What can a binder do with an aspartate that sits in a loop of its target, next to a glutamate and two threonines? Opposite charge is one answer, hydrogen bonding another, and the surface around it asks for something different again. The target here is a DUF2513 domain-containing protein from Bacillus, and the binder is a nanobody, a single antibody domain of 118 residues.

Target sequence: MKRNIELQKEILLFLEEKEDIKPLPVECMNLPSITVEDTTDPNFIPLFYQVKLLKEEGLIEANISNGDCHTVFNLTSSGQDKVQFIKNDTLFNRTLDVFKKQALPITITLLADYAKSGSVILTV

Starting nanobody: EVQLVESGGGLVQPGGSLRLSCAASGYTSSIYRIGWYRQAPGKGREFVAAIYNVGYLKYADSVKGRFTISRDNSKNTVYLQMNSLRAEDTAVYYCAAILDPLNPRYYWGQGTQVTVSS

Predicted structure:
Amino acid sequence: MKRNIELQKEILLFLEEKEDIKPLPVECMNLPSITVEDTTDPNFIPLFYQVKLLKEEGLIEANISNGDCHTVFNLTSSGQDKVQFIKNDTLFNRTLDVFKKQALPITITLLADYAKSGSVILTV
Amino acid sequence: EVQLVESGGGLVQPGGSLRLSCAASGYTSSIYRIGWYRQAPGKGREFVAAIYNVGYLKYADSVKGRFTISRDNSKNTVYLQMNSLRAEDTAVYYCAAILDPLNPRYYWGQGTQVTVSS
Repeated sequence: MKRNIELQKEILLFLEEKEDIKPLPVECMNLPSITVEDTTDPNFIPLFYQVKLLKEEGLIEANISNGDCHTVFNLTSSGQDKVQFIKNDTLFNRTLDVFKKQALPITITLLADYAKSGSVILTV
Repeated sequence: EVQLVESGGGLVQPGGSLRLSCAASGYTSSIYRIGWYRQAPGKGREFVAAIYNVGYLKYADSVKGRFTISRDNSKNTVYLQMNSLRAEDTAVYYCAAILDPLNPRYYWGQGTQVTVSS
């Protein structure tokens, strides 16, 4: 399974617009590019993986476990900061294109930090 | 093994109401998702409503505002309250459950007939 930056953008935008703090099953997010009817859908595991990556990056609050609970809640404070960059489609796509052309590591955090400061701090 | 038994189906006039029940037994932990599907003659099985272990409720657009799913954990029973019934609601209604979202498998009941007719 690979990082899907476009689907991660959709997840962050969805969670910014979520109007409650209640747990939502991962498959119940309303996302433009993907439909997941239930956990038997072949698209469930790819979506779940993107949620896991965003949680590990510290951008979303989610409950990820082996068993009976796979839910999202809301953006974290850091996720709120990063989402402002994502909402500007022109800036997002230009920044992503820069990273692709330079073969830089691509994460939401790195893209947003570059767009804010005009530079990327790469860690080895 | 999980067993699901539906009841409450029958014949009802348009605009009427029915309450379906699904009794669940034989499970060792909890049920992740349980709900209702329906199948009209000559059509595929379609989603109606579900309740998740975290309490989230999901409905098909065609039944929103008319159907209500609920659960009584003390009786291990899930209900579907169907109000303002229409002829197009005529179908066999199946209870369906998923126990483990990471190893998903549907468990199905035998079905109960709902007929909406004058």

Residues are numbered sequentially along each chain, not by an antibody scheme. Every structure and outcome below is computed, not measured: binding effects are inferred from modelled complexes and how their interfaces score.

Where does the starting design sit? The aspartate is the target's D38. The binder's R33, in CDR1, forms a salt bridge with it, and Y106, in CDR3, hydrogen-bonds to it. Beside them, Y32 hydrogen-bonds to the target's E27. In CDR2, Y52, V54 and Y56 cover a largely nonpolar patch around P23, L24, P25 and C28, while N53 and K58 hydrogen-bond to the backbone of D68 and E37. In CDR3, P101 lies against T39, G67, D68 and H70. This design is the first baseline.

## Step 1: positions 53, 56 and 106

What if the binder takes three mutations at once: N to F at position 53, Y to W at position 56 and Y to K at position 106? Predicted affinity decreases, and the baseline stays as it is. F53 gives up the hydrogen bond to the backbone of D68 and rests on that residue instead. W56 keeps Y56's contacts with L24, P25 and C28. K106 replaces a hydrogen bond to D38 with a salt bridge and still touches T40. The contacts look largely preserved, so they don't explain the loss, and the three mutations can't be told apart.

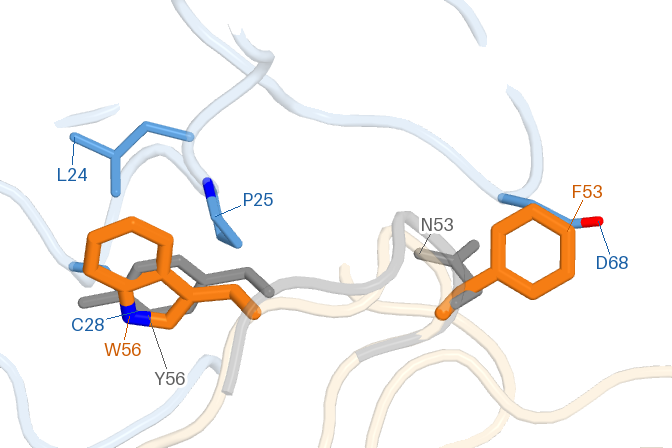
Y to W at position 56 and N to F at position 53, with target residues L24, P25, C28 and D68; the old side chains are gray, the new ones orange and the target's residues blue. The close-ups each come from a single predicted structure, whose polar contacts are dashed; only those that persist from model to model count as bonds in the text.

## Step 2: positions 32, 53 and 101

Can larger aromatic side chains do more, with Y to W at position 32, N to F at position 53 and P to W at position 101? This variant is predicted to bind more tightly, and all three mutations carry forward into a new baseline. W32 keeps the hydrogen bond to E27, adds one to H70, and lies against P25, C69 and H70. W101 trades P101's contact with D68 for F44, I45 and F48, while keeping T39, G67 and H70. F53 loses N53's hydrogen bond and finds no lasting partner. The gain plausibly comes from the broad aromatic surface at 32 and 101, but the mutations arrive together and none can be credited alone.

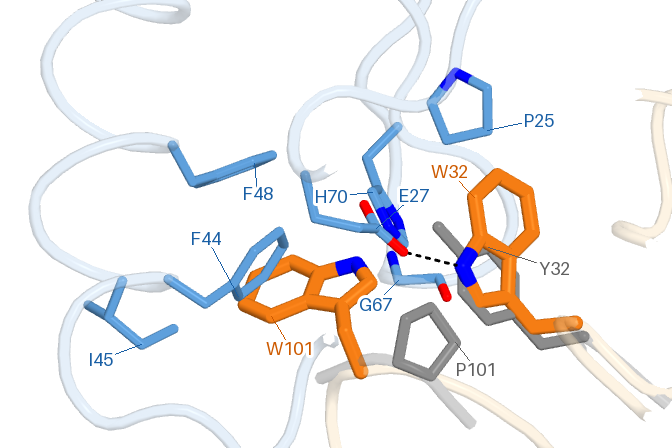
P to W at position 101 and Y to W at position 32, with target residues P25, E27, F44, I45, F48, G67 and H70.

## Step 3: positions 33, 56 and 106

What happens with R to Q at position 33, Y to D at position 56 and Y to E at position 106? The variant is predicted to destabilize the complex severely, and the baseline holds. In the baseline, R33 pairs with D38, Y56 covers L24, P25 and C28, and Y106 hydrogen-bonds to D38. The model finds no dependable placement for the variant, so there are no new contacts to read. Removing a positive charge and adding two negative ones near E37 and D38 probably invites repulsion, though the step can't say which mutation matters most.

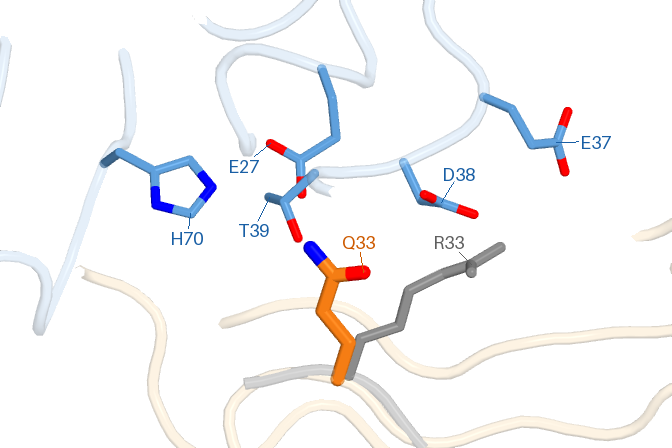
R to Q at position 33, laid onto the earlier design's pose, with target residues E27, E37, D38, T39 and H70.

## Step 4: positions 52, 58 and 98

Do three modest-looking mutations pass unnoticed: Y to F at position 52, K to N at position 58 and I to V at position 98? No: computed binding goes down by a large margin, and the baseline is kept. Before the change, Y52 lies against P25, E27 and C28, K58 makes only faint contact with E37, and I98 rests on D38. Afterward the predicted complex is too uncertain to give contacts. The cause stays open, since the mutations come as a set.

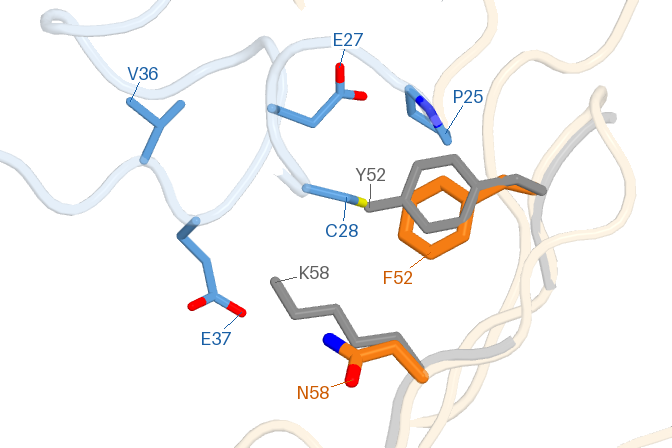
Y to F at position 52 and K to N at position 58, laid onto the earlier design's pose, with target residues P25, E27, C28, V36 and E37.

## Step 5: position 56

Is any greasy side chain enough at position 56, where Y to L is the only mutation? The predicted effect is negative, so Y56 stays in the baseline. Y56 spans L24, P25 and C28, whereas L56 reaches only P25 and C28. Nearby, the binder's V54 also loses its contact with T71. A likely reason is size: leucine is nonpolar but smaller than tyrosine, and covers less of this patch.

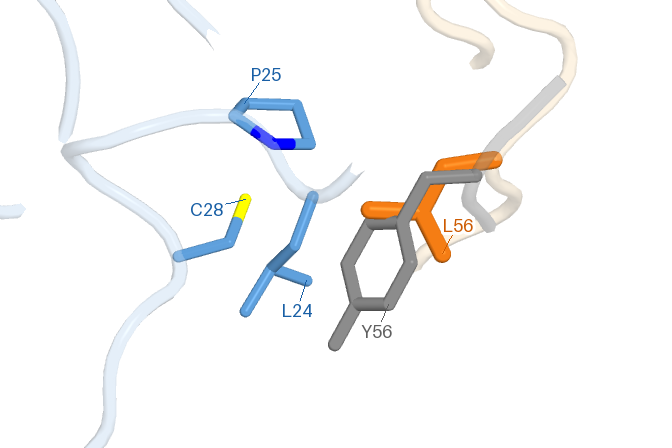
Y to L at position 56, with target residues L24, P25 and C28.

## Step 6: position 106

Does the binder need its tyrosine beside D38, or will Y to N at position 106 do? Predicted affinity barely moves, and the baseline keeps Y106. The tyrosine hydrogen-bonds to D38 and packs against D38 and T40; N106 only grazes both. Meanwhile Y37, in the binder's framework, picks up a hydrogen bond to D38. That new bond may make up for the lost one.

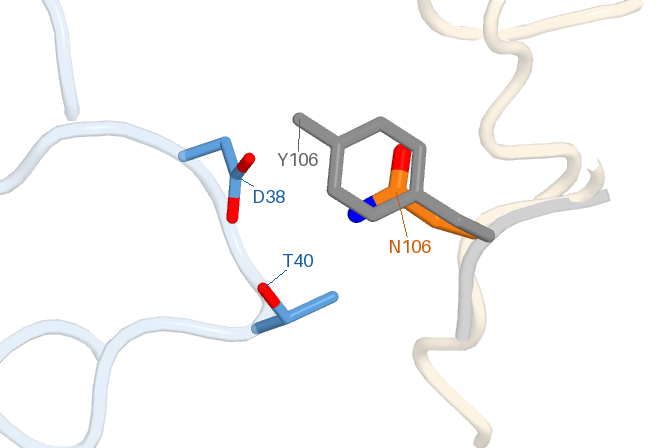
Y to N at position 106, with target residues D38 and T40.

## Step 7: position 102

How much does the leucine in the middle of CDR3 contribute, if L to A at position 102 trims it back? Very little by this prediction: computed binding is essentially level, and L102 remains in the baseline. L102 sits against G67, and A102 makes just a marginal contact there. Glycine has no side chain to grip, which may be why the shorter residue costs so little.

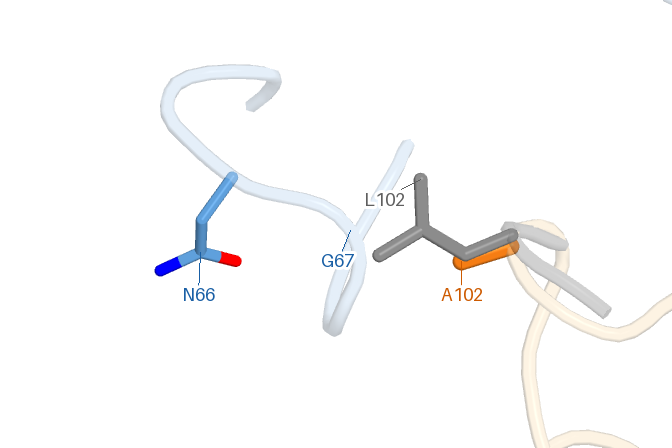
L to A at position 102, with target residues N66 and G67.

## Step 8: position 98

Would a larger, aromatic residue improve on isoleucine, with I to F at position 98? It is predicted to bind more weakly, and the baseline goes on with I98. The isoleucine rests on D38, while F98 turns to T39 and T40. Around it, the binder's P104 loses T40, and the binder's D100 comes close to the target's D68, two like charges. The bulk of phenylalanine probably disturbs its neighbors in CDR3.

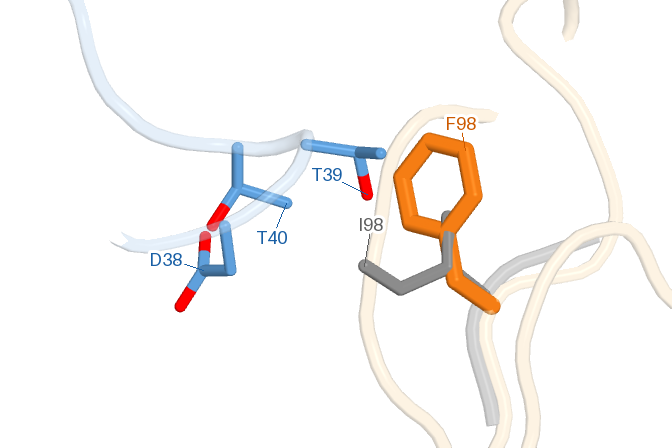
I to F at position 98, with target residues D38, T39 and T40.

## Step 9: position 33

If D38 wants a positive charge, does it matter which one, as R to K at position 33 asks? Apparently not: predicted affinity stays about the same, and R33 remains in the baseline. R33 both packs on D38 and forms a salt bridge with it, and K33 keeps the salt bridge but not the packing. The shared positive charge is the simplest explanation for the tie.

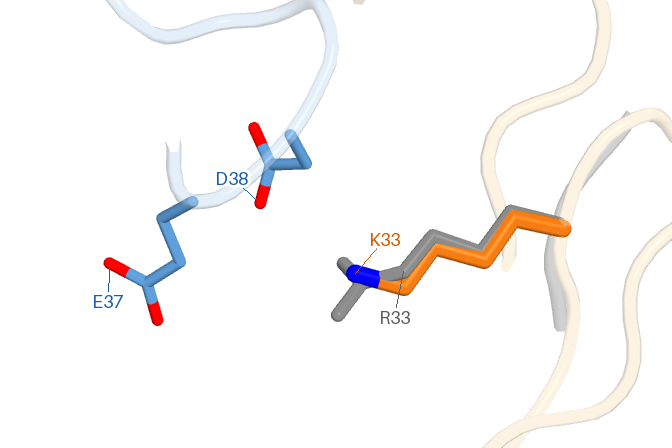
R to K at position 33, with target residues E37 and D38.

## Step 10: position 106

What does Y to H at position 106 offer next to the same aspartate? The predicted effect is positive, and H106 joins W32, F53 and W101 in a new baseline. Like Y106, H106 hydrogen-bonds to D38 and lies against T40; only the packing on D38 goes. Histidine is smaller than tyrosine but still polar and aromatic, so it may fit here more easily while keeping the key bond.

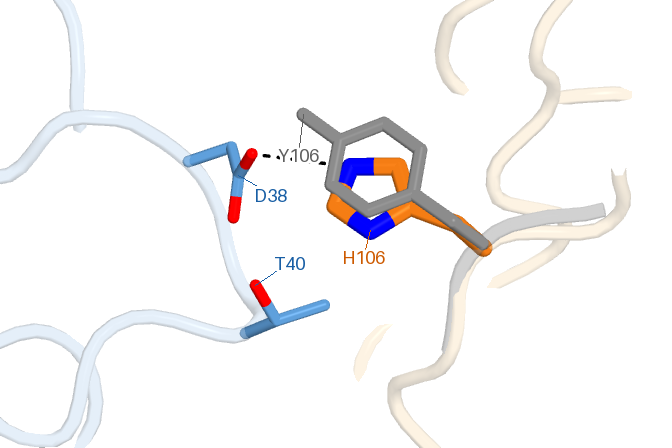
Y to H at position 106, with target residues D38 and T40.

## Step 11: position 101

Can a charged residue take over from a tryptophan that touches two phenylalanines, with W to R at position 101? Yes, the mutation is predicted to stabilize the complex, and R101 enters the baseline. W101 lies against T39, F44, I45, F48, G67 and H70. R101 gives up T39 and I45 but keeps the rest, and its side chain hydrogen-bonds to the backbone of I64, N66 and C69. Its own backbone also bonds to that of G67. Arginine's long, polar side chain can pack and hydrogen-bond at once, which probably accounts for the gain.

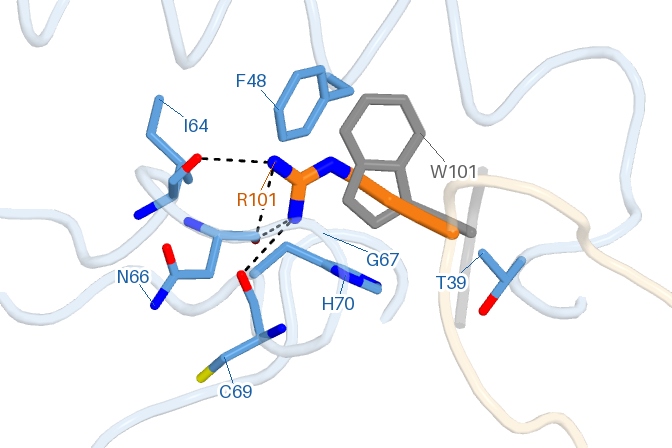
W to R at position 101, with target residues T39, F48, I64, N66, G67, C69 and H70.

## Step 12: position 102

If a smaller residue is tolerated at position 102, is a larger one, with L to Y? Predicted affinity decreases sharply, and the baseline retains L102. On paper Y102 has more to offer: it keeps L102's contact with G67, adds T39, and hydrogen-bonds to H70. The contacts therefore don't explain the drop. Tyrosine's extra bulk may strain the loop, but that is only a guess.

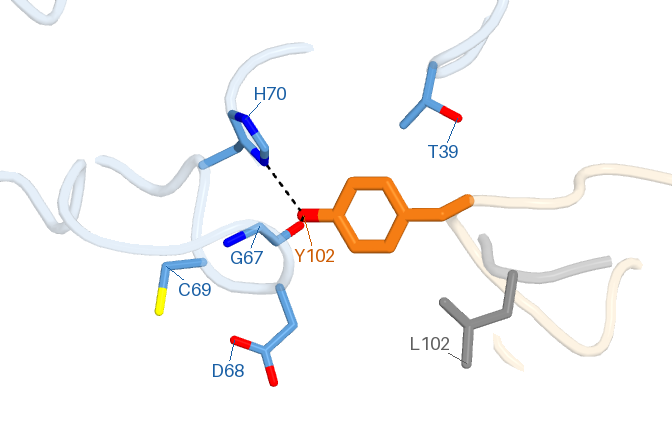
L to Y at position 102, with the old binder laid onto the new pose and target residues T39, G67, D68, C69 and H70.

## Step 13: position 52

Histidine serves at position 106, so does Y to H work at position 52? Here computed binding goes down, and Y52 stays in the baseline. Y52 covers P25, E27 and C28, but H52 touches only P25. R33 also shifts, exchanging its salt bridge with D38 for a hydrogen bond to the backbone of E37. The smaller ring probably leaves part of the surface uncovered.

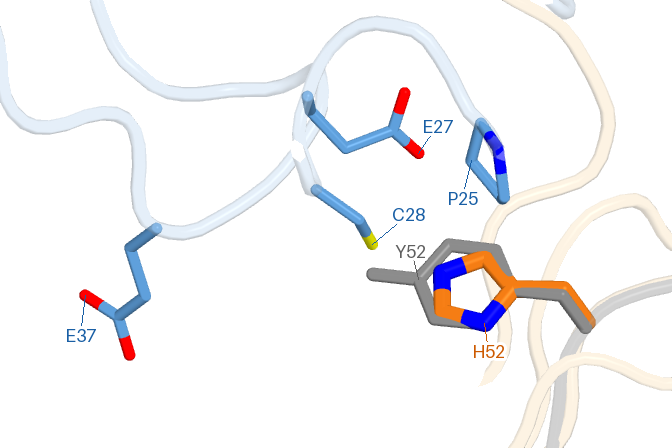
Y to H at position 52, with target residues P25, E27, C28 and E37.

## Step 14: positions 32, 98 and 106

Can extra polar contacts with the acidic loop pay for a lost tryptophan, with W to L at position 32, I to N at position 98 and H to R at position 106? The variant is predicted to bind far more weakly, and the baseline is unchanged. R106 forms salt bridges with E37 and D38, and N98 hydrogen-bonds to D38 and T39. But L32 touches only D68 and H70, where W32 spans P25, E27, C69, H70 and T71 and hydrogen-bonds to E27, T39 and H70. Losing that broad aromatic contact is a plausible cause, though the set doesn't isolate it.

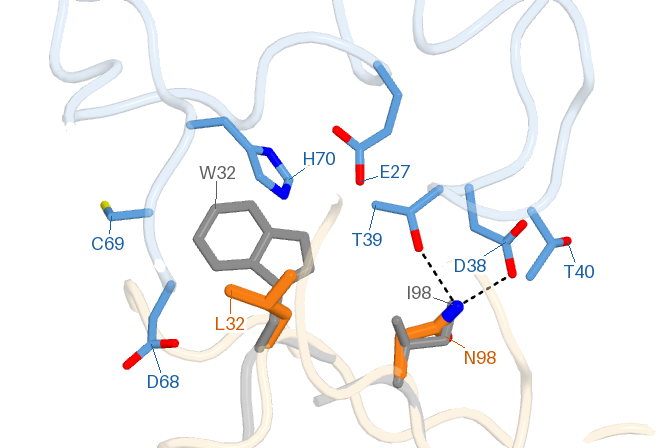
W to L at position 32 and I to N at position 98, with target residues E27, D38, T39, T40, D68, C69 and H70.

## Step 15: position 54

What if a charge lands among the prolines, with V to K at position 54? The mutation is predicted to destabilize the complex strongly, and V54 stays in the baseline. V54 nestles against P23, P25 and T71. With K54, the model can't commit to a binding arrangement, so its contacts remain unknown. A likely reason is that lysine's charge finds no partner in this mostly nonpolar spot.

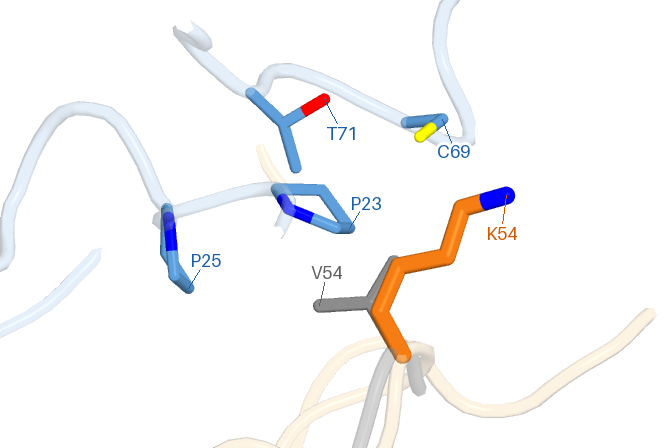
V to K at position 54, laid onto the earlier design's pose, with target residues P23, P25, C69 and T71.

## Step 16: position 98

Is isoleucine one carbon larger than it needs to be, as I to V at position 98 tests? The predicted effect is negative, and I98 holds its place in the baseline. I98 packs on D38, T39 and T40, while V98 only skims the two threonines. The binder's K58 also loses its hydrogen bond to the backbone of E37. The shorter side chain probably fills the space less well.

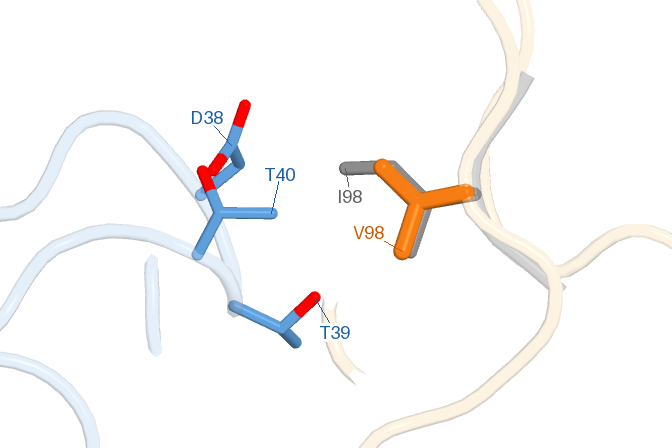
I to V at position 98, with target residues D38, T39 and T40.

## Step 17: position 101

Is positive charge all that counts at position 101, or does R to K lose something? Computed binding goes down, and R101 remains. K101 still lies against F44, F48, G67 and H70, but every hydrogen bond that R101 makes, to I64, N66, C69 and G67, is gone. Since both residues are positively charged, the hydrogen bonds are the likelier source of arginine's advantage.

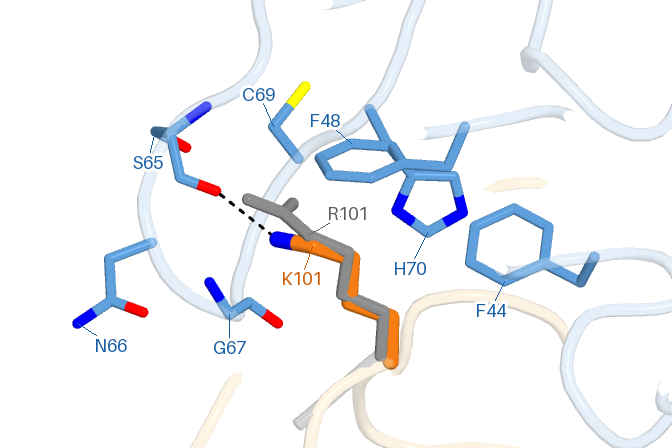
R to K at position 101, with target residues F44, F48, S65, N66, G67, C69 and H70.

## Where the design ends up

Which design is best overall? It is the one from step 11, carrying W32, F53, R101 and H106, and it is predicted to bind far more tightly than the starting design.

Final design: EVQLVESGGGLVQPGGSLRLSCAASGYTSSIWRIGWYRQAPGKGREFVAAIYFVGYLKYADSVKGRFTISRDNSKNTVYLQMNSLRAEDTAVYYCAAILDRLNPRHYWGQGTQVTVSS

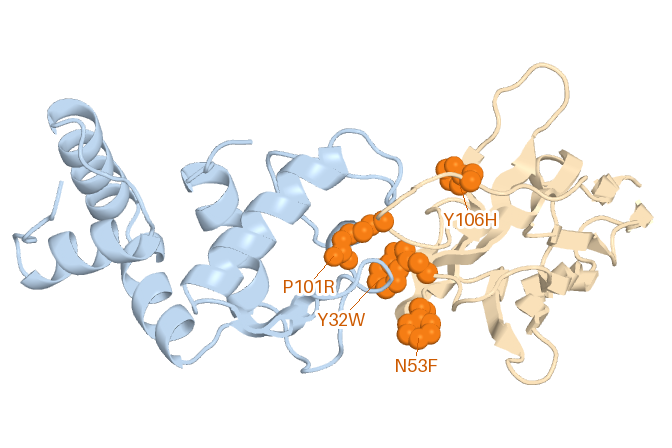
The whole final complex, with the target pale blue, the binder pale orange and the side chains that differ from the start shown as orange spheres.

## What does this target want from a binder?

Around D38, the predictions favor a positive charge at position 33, where R and K do equally well, and a compact hydrogen-bonding residue at position 106, where H comes out ahead of Y and N. Extra acid here looks unwise, though it was only tried as part of a set.

Against P23, L24, P25 and C28, they favor Y at positions 52 and 56, since H at 52 and L at 56 both cover less and score worse. Position 54 calls for a small nonpolar residue such as V, and K is best avoided.

At position 101 they favor R, which lies along F44 and F48 while hydrogen-bonding to the backbone of the loop from I64 to C69. K keeps the charge but not those bonds, and W does without them too. At position 32 a broad aromatic such as W looks favorable, although its arrival and its removal both came with other mutations.

Size matters in the rest of CDR3. Position 98 prefers I to the larger F and the smaller V, and position 102 accepts L or A but not Y. Position 53 stays unresolved: F is carried in the best design, yet it makes no steady contact when it enters the baseline and was never tested alone.

The broader lesson is that new contacts don't guarantee a better prediction. Y at position 102 gains a hydrogen bond and still falls far behind.